Engineer: The target is thioredoxin: MSVTELTDATFDEQISGTEGVTVVDFWAPWCGPCRMVAPVIEELAAEYAGQVHFAKVNVDENQQVAGAFGIRSIPTIGFFKDGEPIGSVVGAYPKEALQQVIEQVRTGEADAA
The starting nanobody is: QVQLVESGGGLVQAGGSLTLSCVASGRTSSINAMGWFRQAPGKEREFVAAILRVGDLTNYADSVKGRFTISRDDAKNTVYLQMNSLKPEETAVYYCAASRLLWLDDNAENYEYWGQGTQVTVSS

Folding the sequences together gives this model.
Amino acid sequence: MSVTELTDATFDEQISGTEGVTVVDFWAPWCGPCRMVAPVIEELAAEYAGQVHFAKVNVDENQQVAGAFGIRSIPTIGFFKDGEPIGSVVGAYPKEALQQVIEQVRTGEADAA
Amino acid sequence: QVQLVESGGGLVQAGGSLTLSCVASGRTSSINAMGWFRQAPGKEREFVAAILRVGDLTNYADSVKGRFTISRDDAKNTVYLQMNSLKPEETAVYYCAASRLLWLDDNAENYEYWGQGTQVTVSS
Repeated sequence: MSVTELTDATFDEQISGTEGVTVVDFWAPWCGPCRMVAPVIEELAAEYAGQVHFAKVNVDENQQVAGAFGIRSIPTIGFFKDGEPIGSVVGAYPKEALQQVIEQVRTGEADAA
Repeated sequence: QVQLVESGGGLVQAGGSLTLSCVASGRTSSINAMGWFRQAPGKEREFVAAILRVGDLTNYADSVKGRFTISRDDAKNTVYLQMNSLKPEETAVYYCAASRLLWLDDNAENYEYWGQGTQVTVSS
């Protein structure tokens, strides 16, 4: 599978060591809407293989990462470019909506000026 | 530089409706997220709603879901907040906020531009 599981121990090094766009699914097992997002993330990860990195973080088991990024509600999909957080969306969104955000991040229009 | 100007606030009876507007000016082509926060006297500023330019994706605070609607008109560089079924506890100053980044979340620290606020008073 192309979606990397990250933890409190691995998150900083793996995100800072990744060039380009990374999409992170912040989830928990008790979260019903998270189960609806997970297969969407898997589909996108397959379609963007080699172009965009995908990861997931179980926030029940990794509270330091969740706290560092101010995760207050799940699912939250975080967007990183060259290791820097550049956005997030809270809630379960259809594949097409997430794809629109990924494309904007990939093409650079969301970069900080 | 981006400037945000809110309008549409006022006095309304409980159960009533108001529409707030936020007009952005300046380098608005760089704005990717806009939203509304509110602050009642003696309370912390709290999230109300946000919208992304991409896909018109929206997020709402639980306390306003189903009653408030955020929308945008890109041609006018304007974001609207339609507030229905207003409650007295929603009396507050409502602030428009904006970011160059893709924040569809409730963290005020992620928004770098802020308006001056517009007062909404809901009487019982």
Where does it sit?

Analyst: Its CDR3 runs along the target strand from Ile86 to Val90, while CDR1 and CDR2 meet target Tyr93 and the helix from Ala97 to Gln104. All structures and binding effects here are computed predictions, not measurements. Numbering is sequential along each chain, with no antibody scheme.

Engineer: Can I order Leu101→Gly in CDR3 without worrying about losing binding?

Analyst: Yes, predicted binding holds steady. Glycine gives up most of leucine's packing against target Ile86, but binder Leu102 gains contact with target Gln104, which may compensate. The starting design remains the current lead.

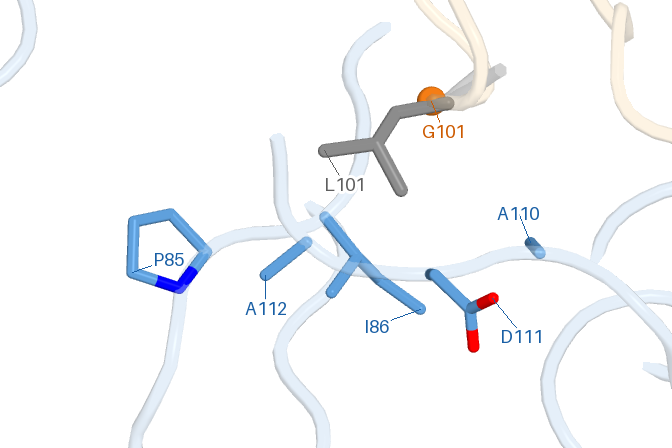
Binder Leu101→Gly, with the old side chain gray, the new residue orange, and target residues including Ile86 and Asp111 blue. Throughout, dashed lines are the polar contacts of just the one model drawn; the discussion ignores those that don't recur across predictions.

Engineer: Does Leu104→Gln in CDR3 weaken binding?

Analyst: No, it is predicted to strengthen it. Leucine pairs its backbone with target Ser88 and Val90 and rests against Val89 and Tyr93. Glutamine keeps the Ser88 pairing and Val89 packing, while its side chain hydrogen-bonds to Tyr93 and the Val90 backbone. Its amide probably satisfies polar groups that leucine's side chain cannot. Binder Asn59, Asp106 and Asn107 also gain contacts with target Val90, Arg72 and Gly70, respectively. This mutant becomes the current lead.

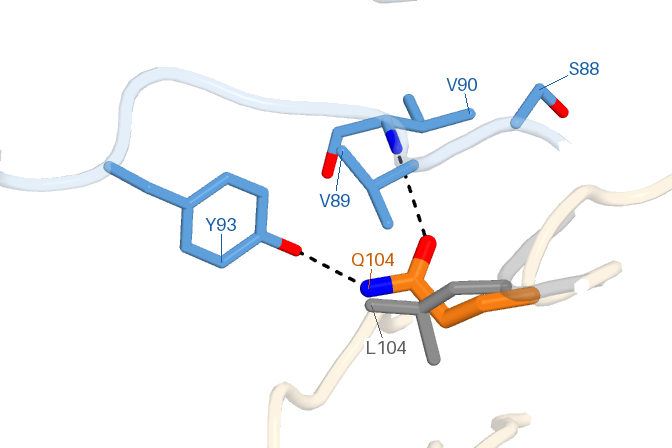
Binder Leu104→Gln with target Ser88, Val89, Val90 and Tyr93.

Engineer: Does the Asp105→Glu mutant hold on to the target more tightly?

Analyst: Seemingly not; its predicted grip loosens sharply. This CDR3 aspartate hydrogen-bonds to target Ser88. Glutamate keeps the charge but adds a carbon, possibly overshooting that partner, though the mutant has no reliable bound model to show it.

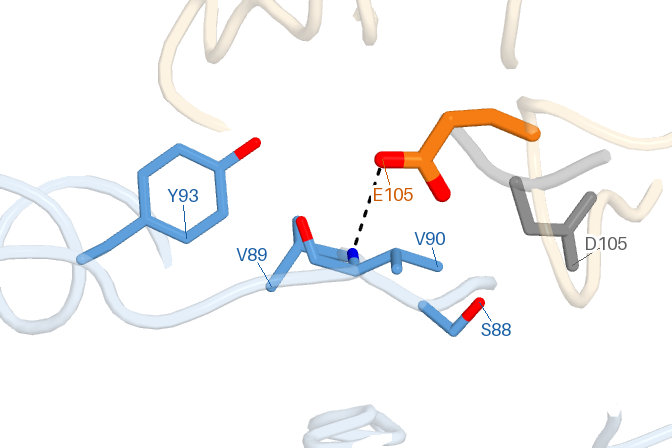
Binder Asp105→Glu with target Ser88, Val89, Val90 and Tyr93.

Engineer: Does the binder mutation Gln104→Met weaken or strengthen binding?

Analyst: It weakens predicted binding. Methionine still lies against target Val89, but the hydrogen bonds to Ser88, Val90 and Tyr93 disappear, as does binder Asp105's bond to target Ser88. Similar length apparently cannot replace the amide, so glutamine stays.

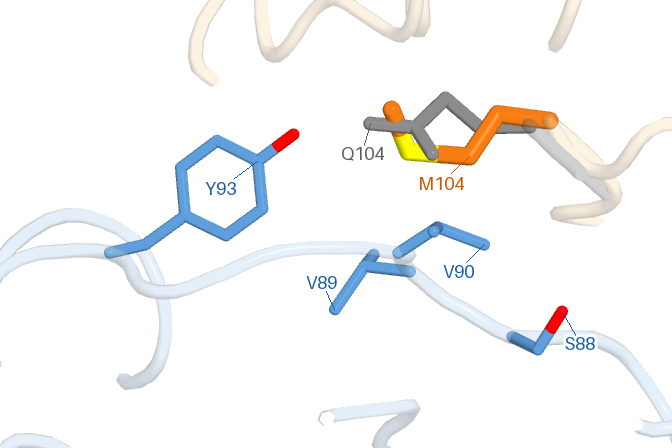
Binder Gln104→Met with target Ser88, Val89, Val90 and Tyr93.

Engineer: Can I order Arg27→Val without risking binding?

Analyst: Yes, binding is expected to stay level. Neither residue makes lasting contact with the target from this CDR1 position, which may be why losing the charge matters little. The current lead keeps arginine.

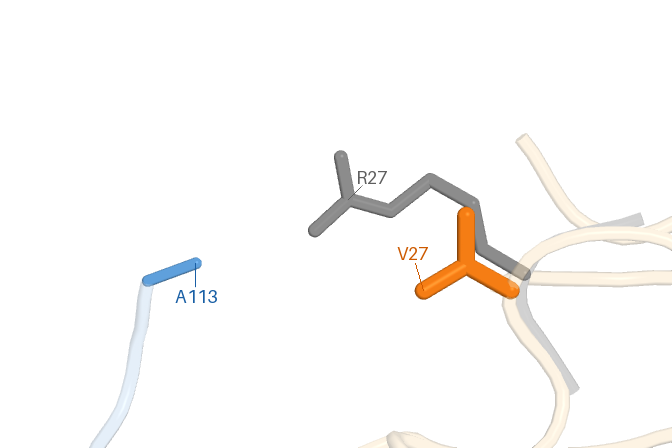
Binder Arg27→Val with target Ala113.

Engineer: Does Leu102→Pro in CDR3 weaken binding?

Analyst: No, modelled binding looks unaffected. Leucine pairs its backbone with target Ile86 and Ser88 and touches Ala110. Proline, lacking a backbone NH, keeps only the Ser88 bond. Binder Leu101 picks up target Ala110, perhaps offsetting the loss. The mutation is not carried forward.

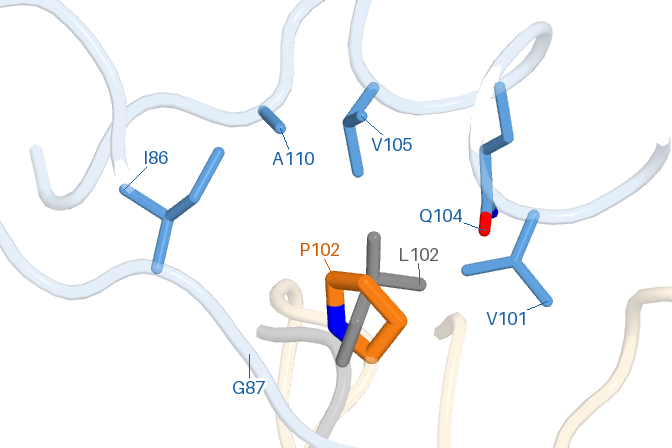
Binder Leu102→Pro with target Ile86, Gly87, Gln104 and Ala110.

Engineer: Does the Asp106→Ala mutant hold on more tightly?

Analyst: Seemingly not; its computed grip stays similar. This CDR3 aspartate lies against target Arg72 and forms a salt bridge with it, whereas alanine only grazes it. The bridge therefore seems dispensable, although the current lead retains it.

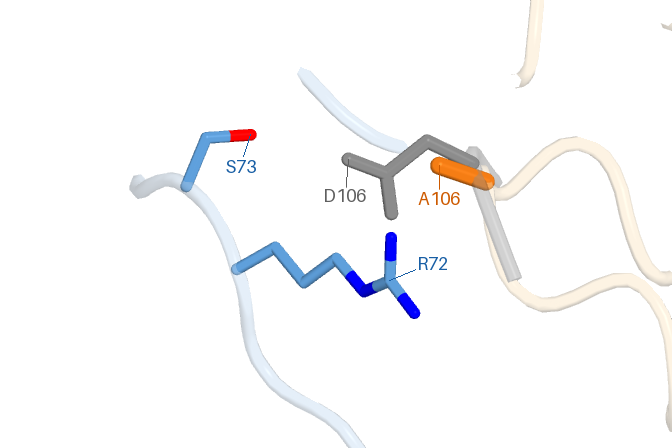
Binder Asp106→Ala with target Arg72 and Ser73.

Engineer: Does Leu52→Phe in CDR2 weaken or strengthen binding?

Analyst: It weakens it greatly in the predictions. Leucine only brushes target Val89 and Val101, and the mutant cannot be placed with confidence. Light contact need not mean spare room: a rigid aromatic ring may crowd the target or the binder's own loops.

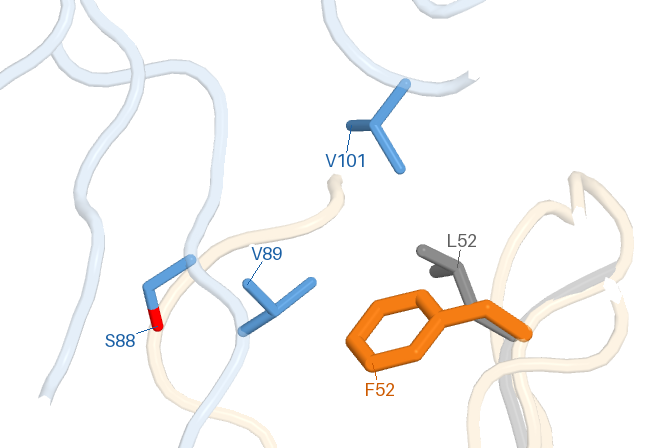
Binder Leu52→Phe with target Ser88, Val89 and Val101.

Engineer: Can I order Asn107→Asp in CDR3 without losing binding?

Analyst: No, binding is expected to drop. Asparagine sits against target Gly70 and hydrogen-bonds to its backbone. Aspartate loses this and scarcely reaches target Arg72, despite their opposite charges. The likely cost is the amide NH2, which can donate to a backbone carbonyl.

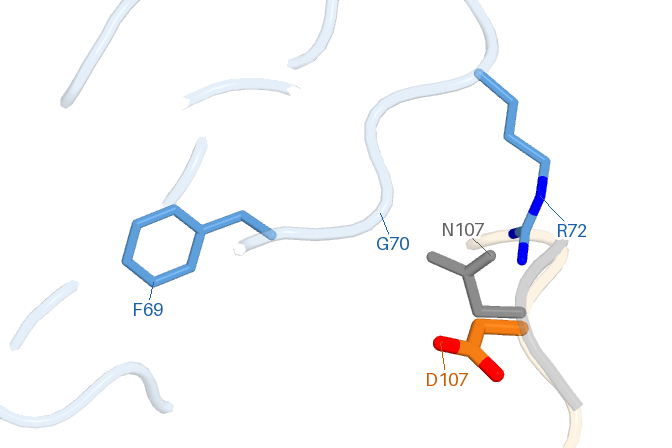
Binder Asn107→Asp with target Phe69, Gly70 and Arg72.

Engineer: Does Asp106→Asn weaken binding?

Analyst: Yes, it is predicted to. The binder trades its salt bridge with target Arg72 for a hydrogen bond to target Ser73. Since alanine is tolerated, lost charge alone cannot explain this. The new bond may pull the loop into a less favorable position.

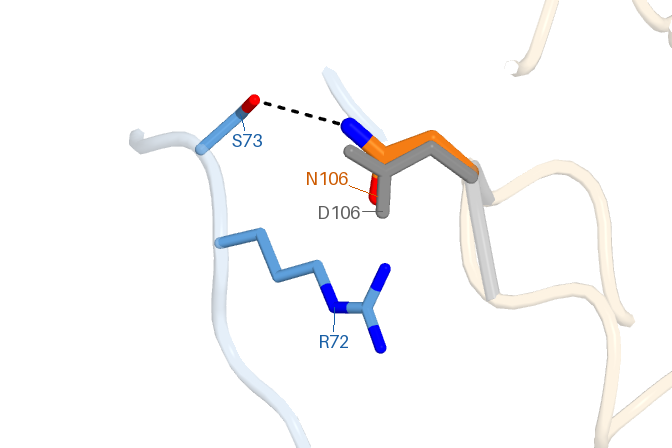
Binder Asp106→Asn with target Arg72 and Ser73.

Engineer: Does the Asn32→Val mutant grip the target more tightly?

Analyst: Seemingly not; its modelled grip is far looser. This CDR1 asparagine hydrogen-bonds to target Gln104, which valine's nonpolar side chain cannot do. Binder Gly55 gains a backbone bond to target Gln100, and binder Leu57 and Leu102 reach target Val101, but these apparently fail to compensate.

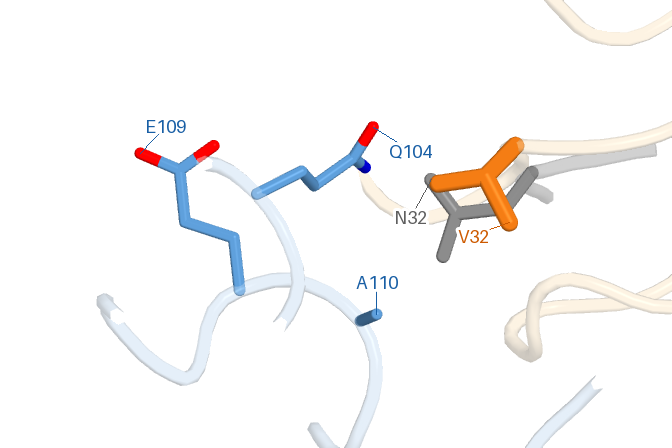
Binder Asn32→Val with target Gln104, Glu109 and Ala110.

Engineer: Does Asp105→Tyr weaken or strengthen binding?

Analyst: It severely weakens predicted binding. A bulky ring replaces the small acid that bonds to target Ser88, and no dependable complex emerges. Together with glutamate, this suggests that the position needs aspartate's short reach.

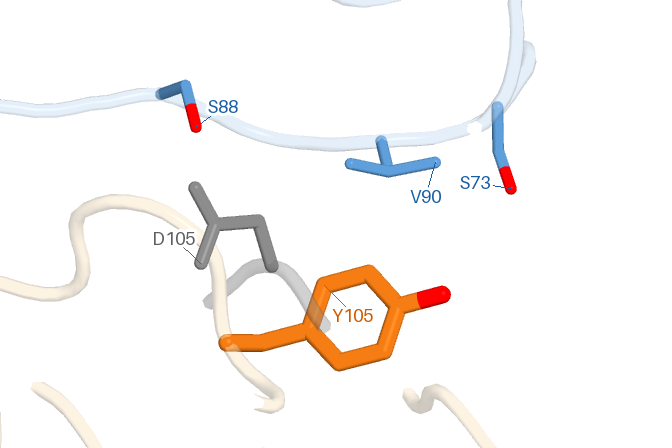
Binder Asp105→Tyr with target Ser73, Ser88 and Val90.

Engineer: Can I order Leu101→Ile without worrying about binding?

Analyst: No, a large drop is predicted. Leucine rests on target Ile86, while the mutant has no trustworthy bound arrangement. Glycine is tolerated here, so lost packing is an unlikely cause. Isoleucine branches right beside the backbone and may distort CDR3.

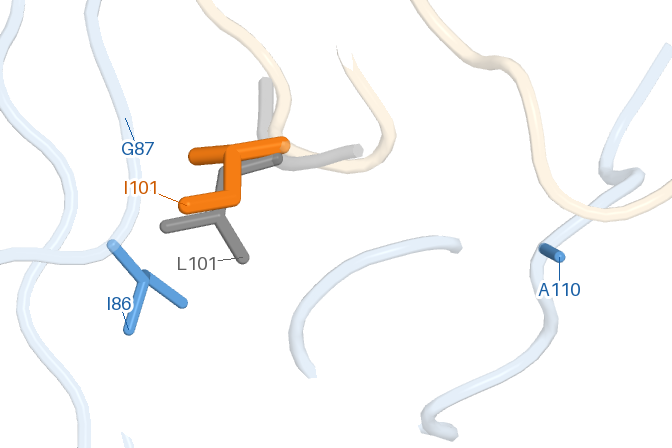
Binder Leu101→Ile with target Ile86, Gly87 and Ala110.

Engineer: Does Leu102→Met weaken binding?

Analyst: No, computed binding looks unchanged. The backbone bonds to target Ile86 and Ser88 persist, while side-chain packing shifts from target Ala110 to target Gln104. As with proline, side-chain identity seems secondary here. The current lead keeps leucine.

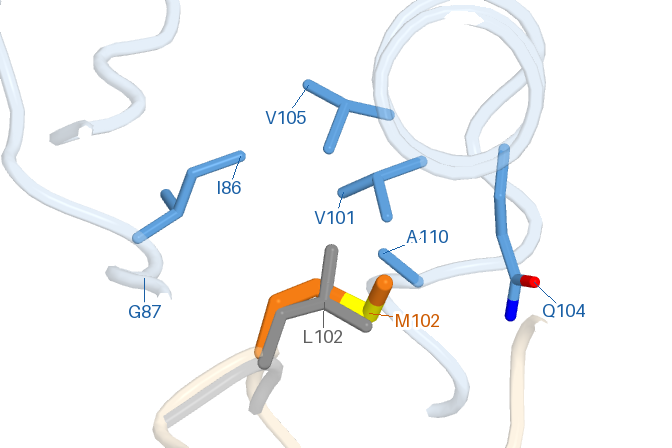
Binder Leu102→Met with target Ile86, Gly87, Gln104 and Ala110.

Engineer: Does the Ser99→Asn mutant hold on more tightly?

Analyst: Seemingly yes; predicted binding improves, and it becomes the current lead. Neither residue steadily touches the target from this spot at the start of CDR3, and binder Asn107 even loses its bond to target Gly70. The contacts do not explain the gain.

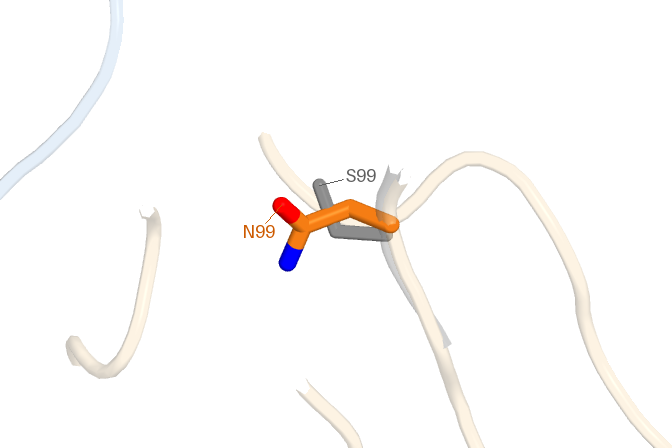
Binder Ser99→Asn, with no target residue near enough to draw.

Engineer: Does Asn32→Gly in CDR1 weaken or strengthen binding?

Analyst: It weakens predicted binding by a wide margin, and how the mutant would sit on the target is uncertain. Glycine has no side chain to bond to target Gln104. Valine also fares badly here, so the missing amide is a plausible common cause.

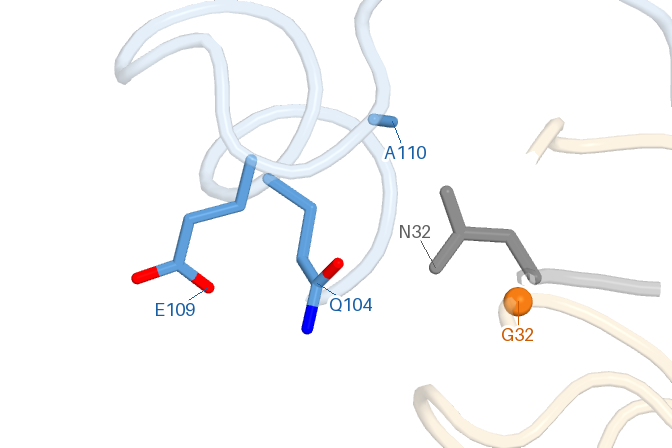
Binder Asn32→Gly with target Gln104, Glu109 and Ala110.

Engineer: Can I order Leu101→Gly on the current lead without worrying about losing binding?

Analyst: Yes, binding is expected to improve, and the mutation is carried forward. Leucine here lies against target Ile86 and Ala112, while glycine only skims Ile86 and Ala110. However, binder Asn107 regains its bond to the target Gly70 backbone and adds one to target Arg72. Glycine's flexibility may let the loop settle better. The same mutation is neutral in the starting design, so its benefit appears to depend on binder Gln104, Asn99 or both.

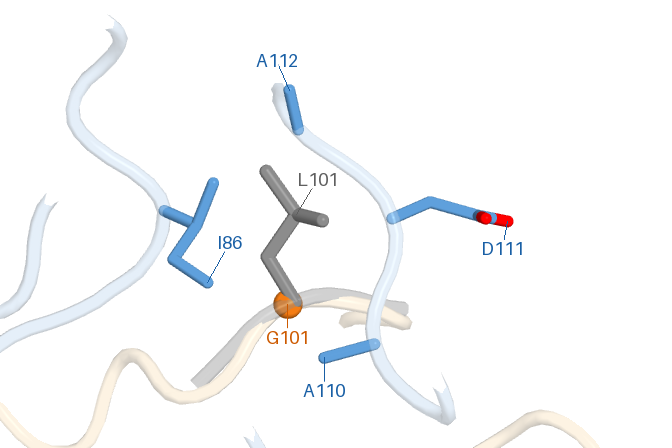
Binder Leu101→Gly with target Ile86, Ala110, Asp111 and Ala112.

Engineer: Which design comes out best overall?

Analyst: The Ser99→Asn/Leu101→Gly/Leu104→Gln mutant, which has a confidently modelled interface and is predicted to bind far better than the start. Its sequence is: QVQLVESGGGLVQAGGSLTLSCVASGRTSSINAMGWFRQAPGKEREFVAAILRVGDLTNYADSVKGRFTISRDDAKNTVYLQMNSLKPEETAVYYCAANRGLWQDDNAENYEYWGQGTQVTVSS

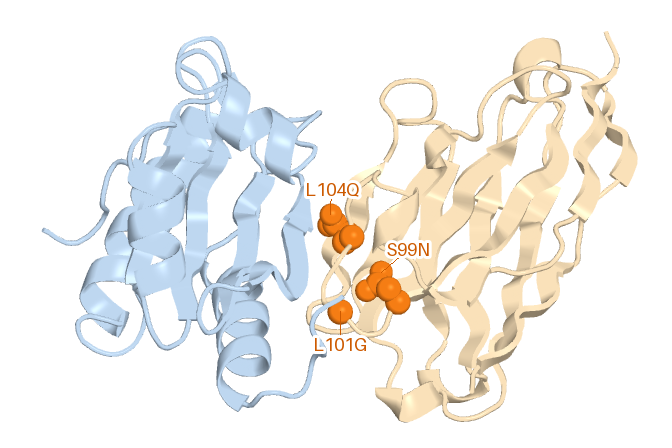
The final complex, with the target pale blue, the binder pale orange and Ser99→Asn/Leu101→Gly/Leu104→Gln as orange spheres.

Engineer: What does this target want from a binder?

Analyst: The predictions favor a CDR3 that pairs with the target strand through the backbones of binder Leu102 and Gln104, with Trp103 lying along target Pro85 to Ser88. Around that, they favor well-placed polar side chains: binder Gln104 for target Val90 and Tyr93, a short Asp105 for target Ser88, Asn107 for target Gly70 and Arg72, and Asn32 for target Gln104. In CDR2, the aliphatic Leu52, Val54 and Leu57 cover the target helix and nearby Val89 and Tyr93, though no mutant tests Val54, Leu57 or CDR3's Trp103.

They also favor asparagine at binder position 99 and, on that background, glycine at 101. Binder position 27 tolerates valine, 102 proline or methionine, and 106 alanine but not asparagine. The predictions argue against larger side chains at binder positions 52 and 105, isoleucine at 101, and giving up the amides at 32, 104 and 107.